# Reshaping a nanobody's interface with a bacterial transposase domain

The target is a bacterial transposase IS200-like domain-containing protein, possibly a single domain of it, and the binder is a 124-residue nanobody (VHH).

Target sequence: MRRRHQRLNFVGSLHFVTTVTLERGNWFVSVNACTEILTIFEHYRKQCGLDCFGYVLMPDHLHALLMQTADDKTVSQFMNSLKRETSKSLHLADFAADTLWRERYDDVLIPGQRAAAARIEYMHYNPVRRGLVTEATDYLWSSVRFYFELSDHGLVTLSRP

Starting nanobody: QVQLVESGGSLVQPGGSLRLSCAASGRSVWPLVMGWFRQAPGKEREFVAAISWSGVRTNYADSAKGRFTLSRDNTKNTVYLQMNSLKPDDTAVYYCAAGRSVTVGGTEEKYDYWGQGTQVTVSS

Folding the sequences together gives this model.
């Protein structure tokens, strides 16, 4: 006997999402590419009414910590719009691949503040761990500068958990 | 602007245990790495232990490993240093420190804020 699927999208649900470029291509290296991706991110975050508690855009993947705030506007809808519109935007900029992202993305429900803090730290440390910068605050494409209250804190409106 | 207030220092016998607390208050206390340094009379201040904001990552000086445990309670903005198997060599003023870093570094330059210290004395 099959049980109904447990609902994963509800008001207050906190999602750690990861999407990876096709074949892990390093497409998010230039200022223009990173700015375009995060501008589209912020546009659809606002349209879906999601709270963002942290993010990092790495050369070949994106992590974000997002909370659903309305019943009819889900993290899944945001991710679908983000992936479609970033693929379209980079394709118009003479991007060689037809598909920017892998078809599926990871979505992990985060049960509380301690787990959320761990994921935010993971995202902020990732550029240092990968050798892209020596100090996390030198990486422009994450939420770390917002958390340390630096004057240039990025394109995405953040909430504190 | 962050203020750090240590507590829990006292006189204990060798082999005893002690728990130090450091409460952080003020603006932008979050998300700080927090740690402990100590200074014995006539010696330079040395690193003891540090813990990341989430509590997932820790760093311990060799002299502390296996005997000291650092934890934090972010609902109270407080870190705790549980010190077991205390030795006379652990006698020092213990200073709480906090910094704007994603690493749990052991050098003083990583820490922007310092408490006034709490005395721990291990003596029979």
């Amino acid at each position: 006997m099959r049980r109904r699927h447990q609902r994963l999208n509800f008001v207050g649900s906190l999602h750690f999402v990861t999407t990876v470029t096709l074949e892990r291509g390093n497409w998010f290296v230039s200022v223009n590419a990173c700015t375009e991706i995060l501008t589209i991110f912020e546009h659809y975050r606002k349209q879906c009414g999601l709270d963002c508690f942290g993010y990092v855009l790495m050369p070949d993947h994106l992590h974000a910590l997002l909370m659903q705030t309305a019943d009819d506007k889900t993290v899944s809808q945001f991710m679908n719009s983000l992936k479609r519109e970033t693929s379209k935007s980079l394709h118009l900029a003479d991007f060689a691949a037809d598909t920017l992202w892998r078809e599926r993305y990871d979505d992990v429900l985060i049960p509380g503040q301690r787990a959320a803090a761990a994921r935010i730290e993971y995202m902020h440390y990732n550029p240092v761990r990968r050798g892209l910068v020596t100090e996390a605050t030198d990486y422009l494409w994450s939420s770390v500068r917002f958390y340390f209250e630096l004057s240039d804190h990025g394109l995405v409106t953040l909430s504190r958990p | 602007q962050v203020q750090l207030v240590e507590s829990g220092g006292s006189l204990v016998q060798p082999g005893g245990s002690l728990r130090l607390s450091c409460a952080a208050s003020g603006r932008s206390v979050w998300p700080l790495v927090m740690g402990w340094f100590r200074q014995a009379p006539g010696k330079e201040r040395e690193f003891v232990a540090a813990i990341s904001w989430s509590g997932v990552r820790t760093n311990y000086a060799d002299s502390a490993k296996g005997r000291f445990t650092l934890s934090r309670d972010n609902t109270k903005n407080t870190v705790y240093l549980q010190m077991n198997s205390l030795k006379p060599d652990d006698t020092a003023v213990y200073y709480c420190a906090a910094g704007r870093s994603v690493t749990v570094g052991g050098t003083e330059e990583k820490y922007d804020y310092w408490g006034q210290g709490t005395q721990v004395t291990v003596s029979s």

Residues are numbered sequentially along each chain, not by an antibody scheme. All structures and binding outcomes here are computed predictions, not measurements.

The starting design uses all three of its binding loops, the CDRs. In CDR1, Trp30 and Pro31 rest against the target's Tyr147, also reaching Pro161 and Phe148 respectively, while Ser28 hydrogen-bonds to Glu149. CDR2 lies along a target helix, where Trp53 covers Ala117 and Ile120, Ser52 and Ser54 hydrogen-bond to Glu121, and Arg57 leans on Tyr125. In CDR3, Arg100 meets the target's Phe148, Val102 and Thr103 gather around Tyr125, and Lys110 forms a salt bridge with Glu135.

Each trial makes substitutions in the incumbent, the best design so far, and is compared with it.

## Around Tyr125 and Tyr147

Trial 1 combines Ser54→Asn and Val102→Trp, and the variant is expected to be a much weaker binder. In the incumbent, Ser54 fits against the target's Ala117 and Ala118 while hydrogen-bonding to Glu121, and Val102 nestles among His124, Tyr125 and Ala136. The variant cannot be placed reliably on the target. Both replacements are larger, so crowding at either site is plausible.

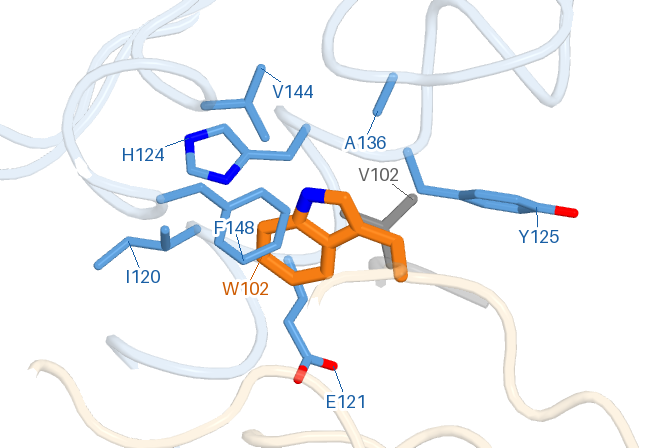
Val102→Trp laid onto the earlier pose near His124, Tyr125 and Ala136, with the old side chain gray, the new one orange and target residues blue. Each close-up shows one of several predicted models, with close polar atoms joined by dashes; the text follows the consensus of the predictions, so the two can differ.

Trial 2, Pro31→Leu, is also expected to give a far weaker binder. Proline sits against the target's Tyr147 and Phe148, whereas the leucine variant has no dependable pose. Leucine is hydrophobic too, but it reaches further and may not fit so close to these rings.

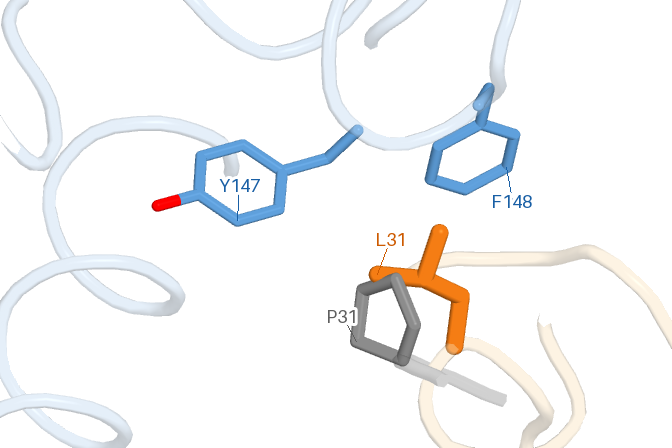
Pro31→Leu beside the target's Tyr147 and Phe148.

With Trp30→Phe and Thr103→Val, trial 3 is expected to be a weaker binder. Trp30 spans the target's Tyr147 and Pro161, and Thr103 touches Tyr125. Phenylalanine offers less ring surface and valine removes a hydroxyl, but the variant's position is too uncertain to show which matters.

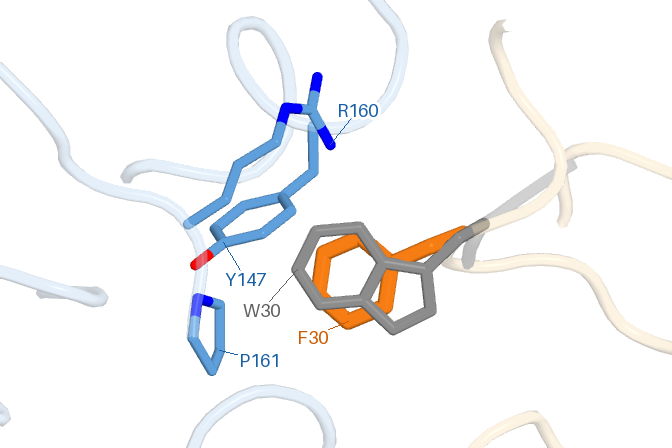
Trp30→Phe near the target's Tyr147, Arg160 and Pro161.

## CDR2 and the Glu121 helix

Trial 4 makes Trp53→Met, and a stronger binder is expected. Methionine keeps the contacts with the target's Ala117 and Ile120 and lies against Glu121, although this position's backbone hydrogen bond to Glu121 disappears. In CDR1, Arg27 gains a salt bridge with the target's Glu149, and Trp30 reaches Ala117. A flexible hydrophobic chain may follow the helix more easily than a rigid double ring, letting the neighboring loop settle. The Met53 design becomes the incumbent.

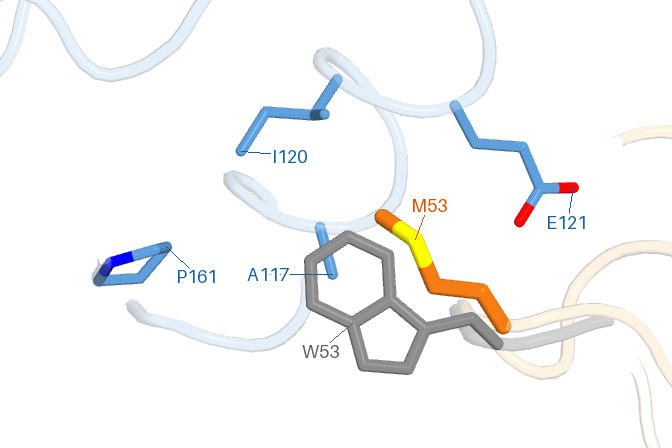
Trp53→Met among the target's Ala117, Ile120, Glu121 and Pro161.

Gly55→Ala, in trial 5, is expected to make a much weaker binder. Gly55 has no lasting contact with the target, and the variant yields no trustworthy pose, so contacts do not explain the loss. Glycine permits backbone shapes that alanine resists, which might matter in this particular design.

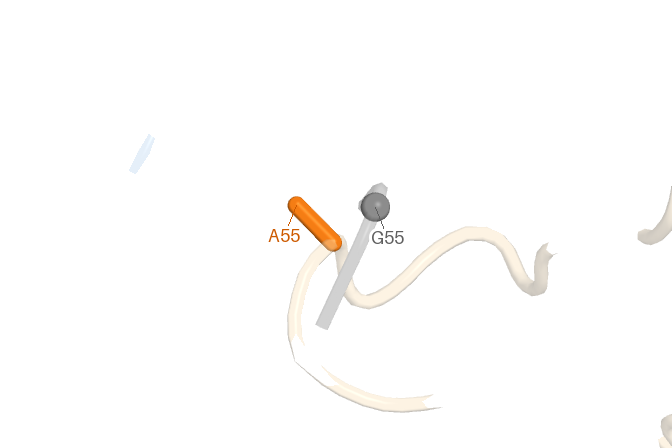
Gly55→Ala laid onto the earlier pose, with no target residue close enough to be drawn.

## Polar side chains near Phe148 and Glu121

Trial 6 pairs Ser28→Gly with Arg100→Tyr and is expected to be a far weaker binder. Glycine removes the hydroxyl that can bond to the target's Glu149. Tyrosine puts a stiff ring where arginine's pliable chain lay against Phe148. Either could be responsible, and no reliable complex emerges to separate them.

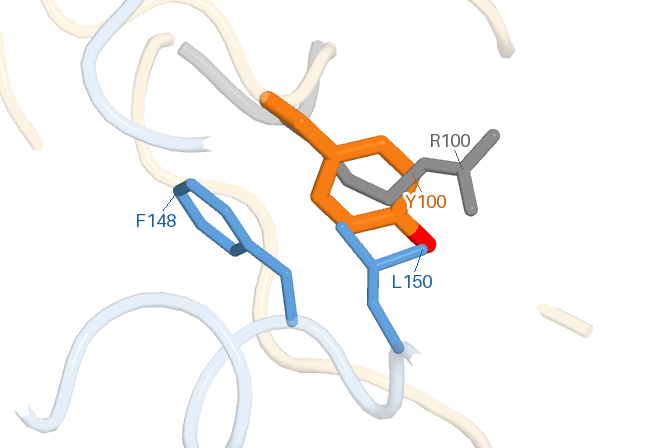
Arg100→Tyr laid onto the earlier pose near the target's Phe148 and Leu150.

Trial 7 brings Ser52→Val, Ser101→Thr and Lys110→Leu, and again a much weaker binder is expected. In the incumbent, Ser52 hydrogen-bonds to the target's Glu121, Lys110 pairs with Glu135, and Ser101 only grazes Phe148. The variant's placement is unresolved, but valine and leucine cannot make those polar bonds, so the glutamates may be left poorly partnered.

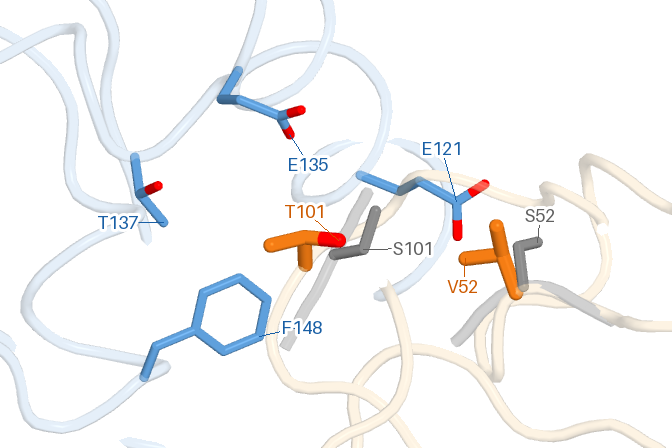
Ser52→Val and Ser101→Thr laid onto the earlier pose near the target's Glu121, Glu135 and Phe148.

Ser54→Thr, Arg57→Tyr and Arg100→Lys make up trial 8, which is expected to be a far weaker binder. Threonine keeps a hydroxyl but adds a methyl group in the close quarters by the target's Ala117, Ala118 and Glu121. The other substitutions replace the arginines resting on Tyr125 and Phe148. Without a credible pose, none can be singled out.

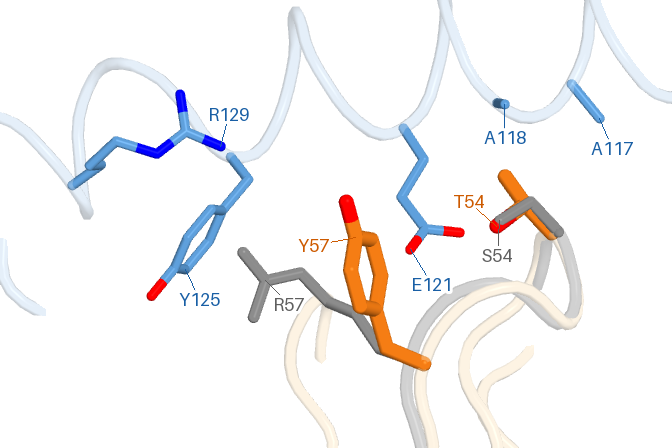
Ser54→Thr and Arg57→Tyr laid onto the earlier pose near the target's Ala118, Glu121 and Tyr125.

## CDR3 and its neighboring loops

Trial 9 introduces Pro31→Ser, Ser101→Arg and Val104→Pro, and the result is expected to be a stronger binder. Arg101 forms a salt bridge with the target's Glu135, which the short serine did not reach. Ser31 keeps contact with Tyr147 but gives up Phe148, and position 104 stays clear of the target before and after.

Elsewhere, Arg57 gains a salt bridge with the target's Glu121, while Ser28 loses its bond to Glu149 and Trp30 withdraws from Ala117. Better charge pairing is a reasonable explanation, though no substitution can take the credit alone. All three pass into the new incumbent.

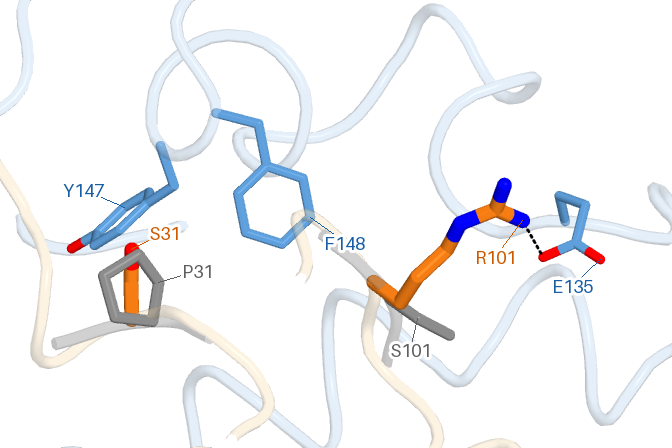
Pro31→Ser and Ser101→Arg with the target's Glu135, Tyr147 and Phe148.

In trial 10, Arg101→Trp is expected to produce a much weaker binder. Tryptophan cannot form arginine's salt bridge with the target's Glu135, and the variant finds no convincing pose. Lost charge, added bulk or both could account for this.

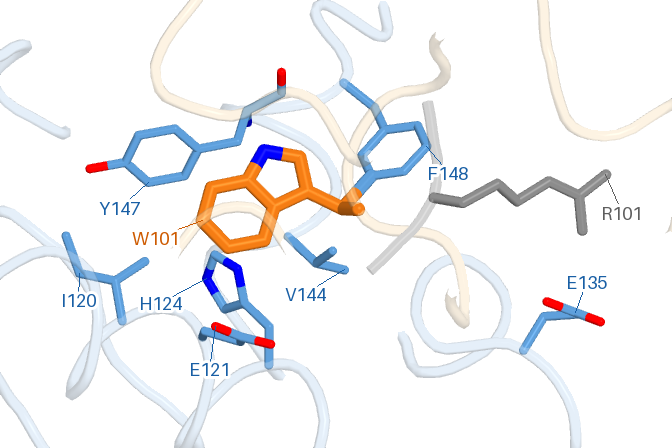
Arg101→Trp with the target's Glu135, His124, Val144 and Phe148.

Trial 11 applies Trp30→Phe, Met53→Trp and Val102→Thr, and a weaker binder is expected. Phe30 touches the target's Arg160 instead of Tyr147 and Pro161. Trp53 reaches Pro161 and recovers its backbone bond to Glu121. Thr102 keeps Tyr125 but trades Ala136 and Phe148 for His124.

Ser28 switches its hydrogen bond from the target's Arg160 to Glu149, and the salt bridges from Arg57 and Arg101 both vanish. The extra contacts at position 53 apparently do not make up for the losses elsewhere.

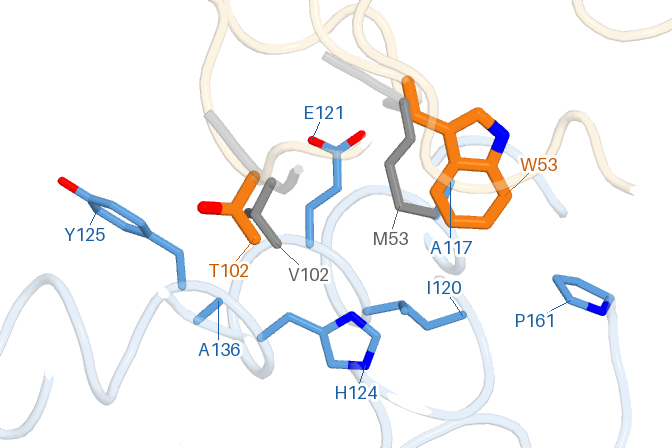
Val102→Thr and Met53→Trp with the target's Ala117, Ile120, Glu121, His124 and Tyr125.

After Ser28→Tyr, Arg57→Lys and Arg101→Gln, trial 12 is expected to be a far weaker binder. A large ring replaces the serine bonded to the target's Arg160, a shorter cation replaces the arginine serving Glu121 and Tyr125, and a neutral amide replaces the partner of Glu135. Any of these might contribute, since the model gives no firm arrangement to inspect.

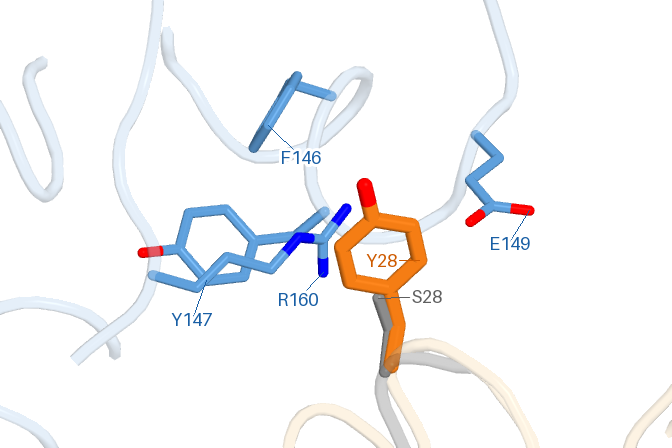
Ser28→Tyr laid onto the earlier pose near the target's Tyr147, Glu149 and Arg160.

A much weaker binder is likewise expected from trial 13, with Ser52→Tyr, Arg100→Gln and Arg101→Ser. Tyrosine is probably too long to reproduce Ser52's bond to the target's Glu121. CDR3 also loses the arginines that meet Phe148 and Glu135, along with their positive charge. The pose is uncertain, so the cause remains shared or unknown.

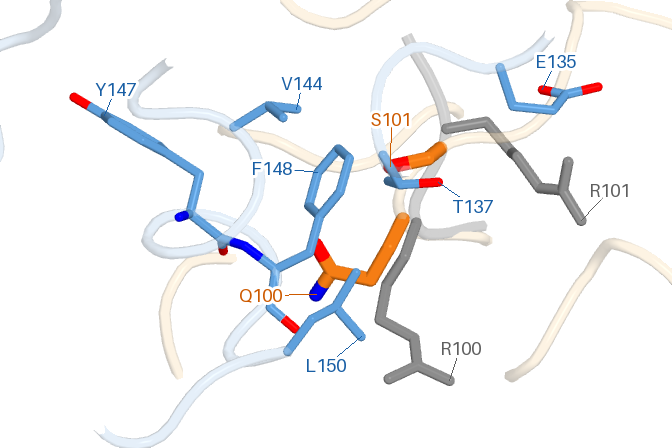
Arg100→Gln and Arg101→Ser laid onto the earlier pose near the target's Glu135, Phe148 and Leu150.

Trial 14 combines Arg27→Ser, Val102→Met and Thr103→Trp and is expected to be a far weaker binder. Serine cannot keep Arg27's salt bridge with the target's Glu149, and both compact CDR3 residues against Tyr125 become larger. No reliable pose results. As in trial 1, bulk at position 102 is a suspect, but it is not tested alone.

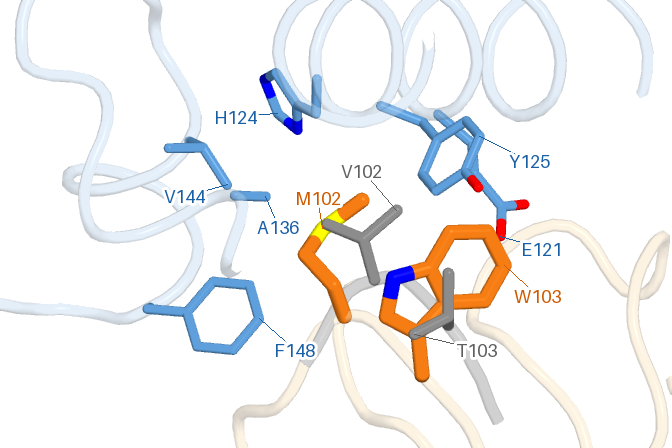
Val102→Met and Thr103→Trp near the target's His124, Tyr125 and Ala136.

## The Tyr147–Glu149 stretch and the Tyr125 ring

Trial 15 pairs Ser28→Val with Gly55→Ala, and the variant is expected to be a much stronger binder. Valine gives up serine's hydrogen bond to the target's Arg160 and settles against Phe148 and Glu149. Trp30 regains Ala117, and Ser31 forms a hydrogen bond to the backbone of Tyr147. Ala55 only brushes Glu121, as glycine does in the incumbent.

The contacts suggest that a small hydrophobic residue seats CDR1 better, but Val28 is not tested alone. Gly55→Ala was predicted to be very costly in trial 5, so its effect seems to depend on the surrounding sequence. Both substitutions are carried into the new incumbent.

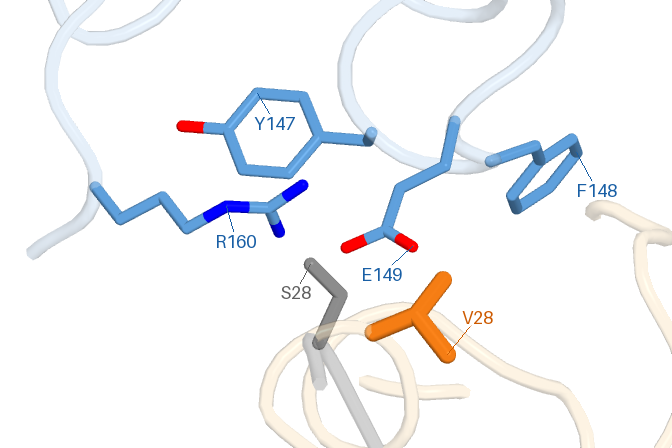
Ser28→Val with the target's Tyr147, Phe148, Glu149 and Arg160.

With Thr103→Val alone, trial 16 is expected to be a binder of about equal strength. The similarly shaped valine keeps the contact with the target's Tyr125, and Lys110 picks up a salt bridge with Glu135 without clear benefit. The hydroxyl appears dispensable, which points toward Trp30→Phe as the problem in trial 3, though the background differs. The incumbent keeps Thr103.

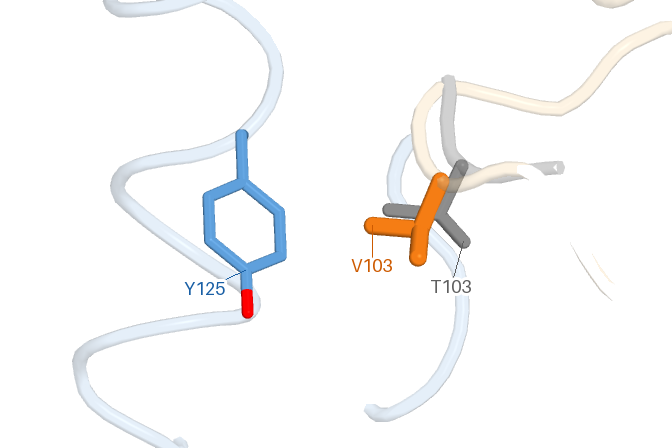
Thr103→Val against the target's Tyr125.

Trial 17 makes Ser31→Gly and Arg101→Lys, and a much weaker binder is expected. Glycine loses serine's hydrogen bond and side-by-side contact with the target's Tyr147 and only skims Phe148. Lys101 preserves the salt bridge with Glu135, Lys110 adds another, and Arg27 no longer sits near the like-charged Arg160. Because the charge pairing survives, position 31 is the likelier cause, although the lysine cannot be cleared.

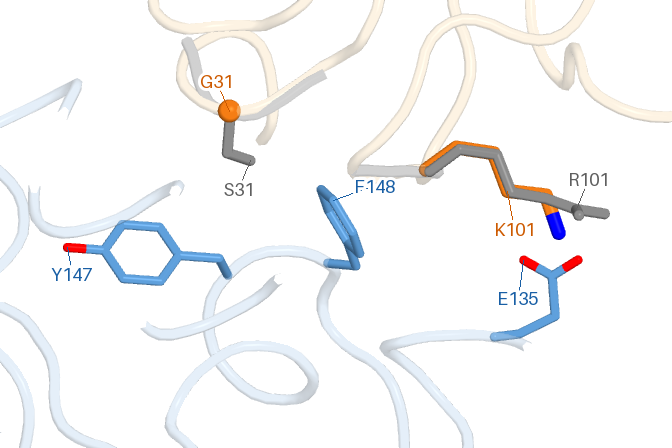
Arg101→Lys and Ser31→Gly with the target's Glu135, Tyr147 and Phe148.

## What this target wants from a binder

The best design overall comes from trial 15 and carries Ser28→Val, Pro31→Ser, Trp53→Met, Gly55→Ala, Ser101→Arg and Val104→Pro. Its interface is modelled with confidence, and it is expected to be a much stronger binder than the starting nanobody.

Final nanobody: QVQLVESGGSLVQPGGSLRLSCAASGRVVWSLVMGWFRQAPGKEREFVAAISMSAVRTNYADSAKGRFTLSRDNTKNTVYLQMNSLKPDDTAVYYCAAGRRVTPGGTEEKYDYWGQGTQVTVSS

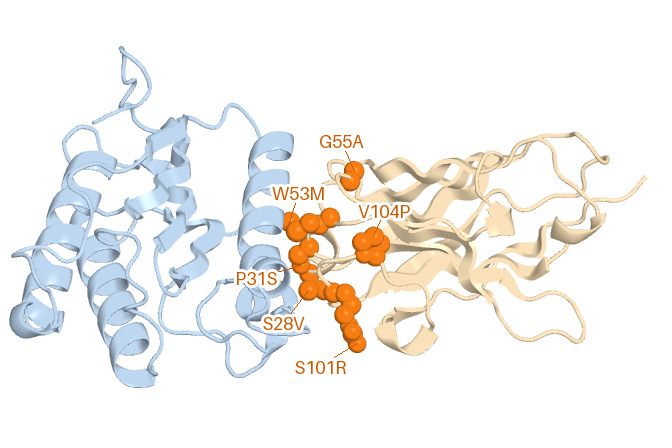
The whole final complex, with the target pale blue, the binder pale orange and the side chains that differ from the start as orange spheres.

In CDR1, the predictions favor a close fit to the target's Tyr147 and Phe148. Trp30 supplies a broad ring that also reaches Ala117, Ile120 and Pro161. Ser31 is small and bonds to the Tyr147 backbone, while Val28 and Leu32 add hydrophobic contact with Phe148.

Along the target's Ala117–Tyr125 helix, they favor flexible methionine over tryptophan at binder position 53, flanked by serines at 52 and 54 that hydrogen-bond to Glu121. Compact side chains suit positions 102 and 103 beside Tyr125, with threonine and valine about equal at 103.

The favored design also meets the target's glutamates with arginines: Arg27 with Glu149, Arg57 with Glu121 and Arg101 with Glu135. Arg100 lies against Phe148 and Leu150. An extra salt bridge does not guarantee a predicted gain, as Lys110 shows.

The clearest things to avoid are leucine at 31 and tryptophan at 101, each unfavorable on its own. Combined substitutions also argue, less directly, against shrinking Trp30, stripping the side chain from 31, enlarging 52, 54 or 102, and removing the interface arginines. Position 55 needs judging afresh in each sequence, since alanine there appears in both a large predicted loss and a large predicted gain.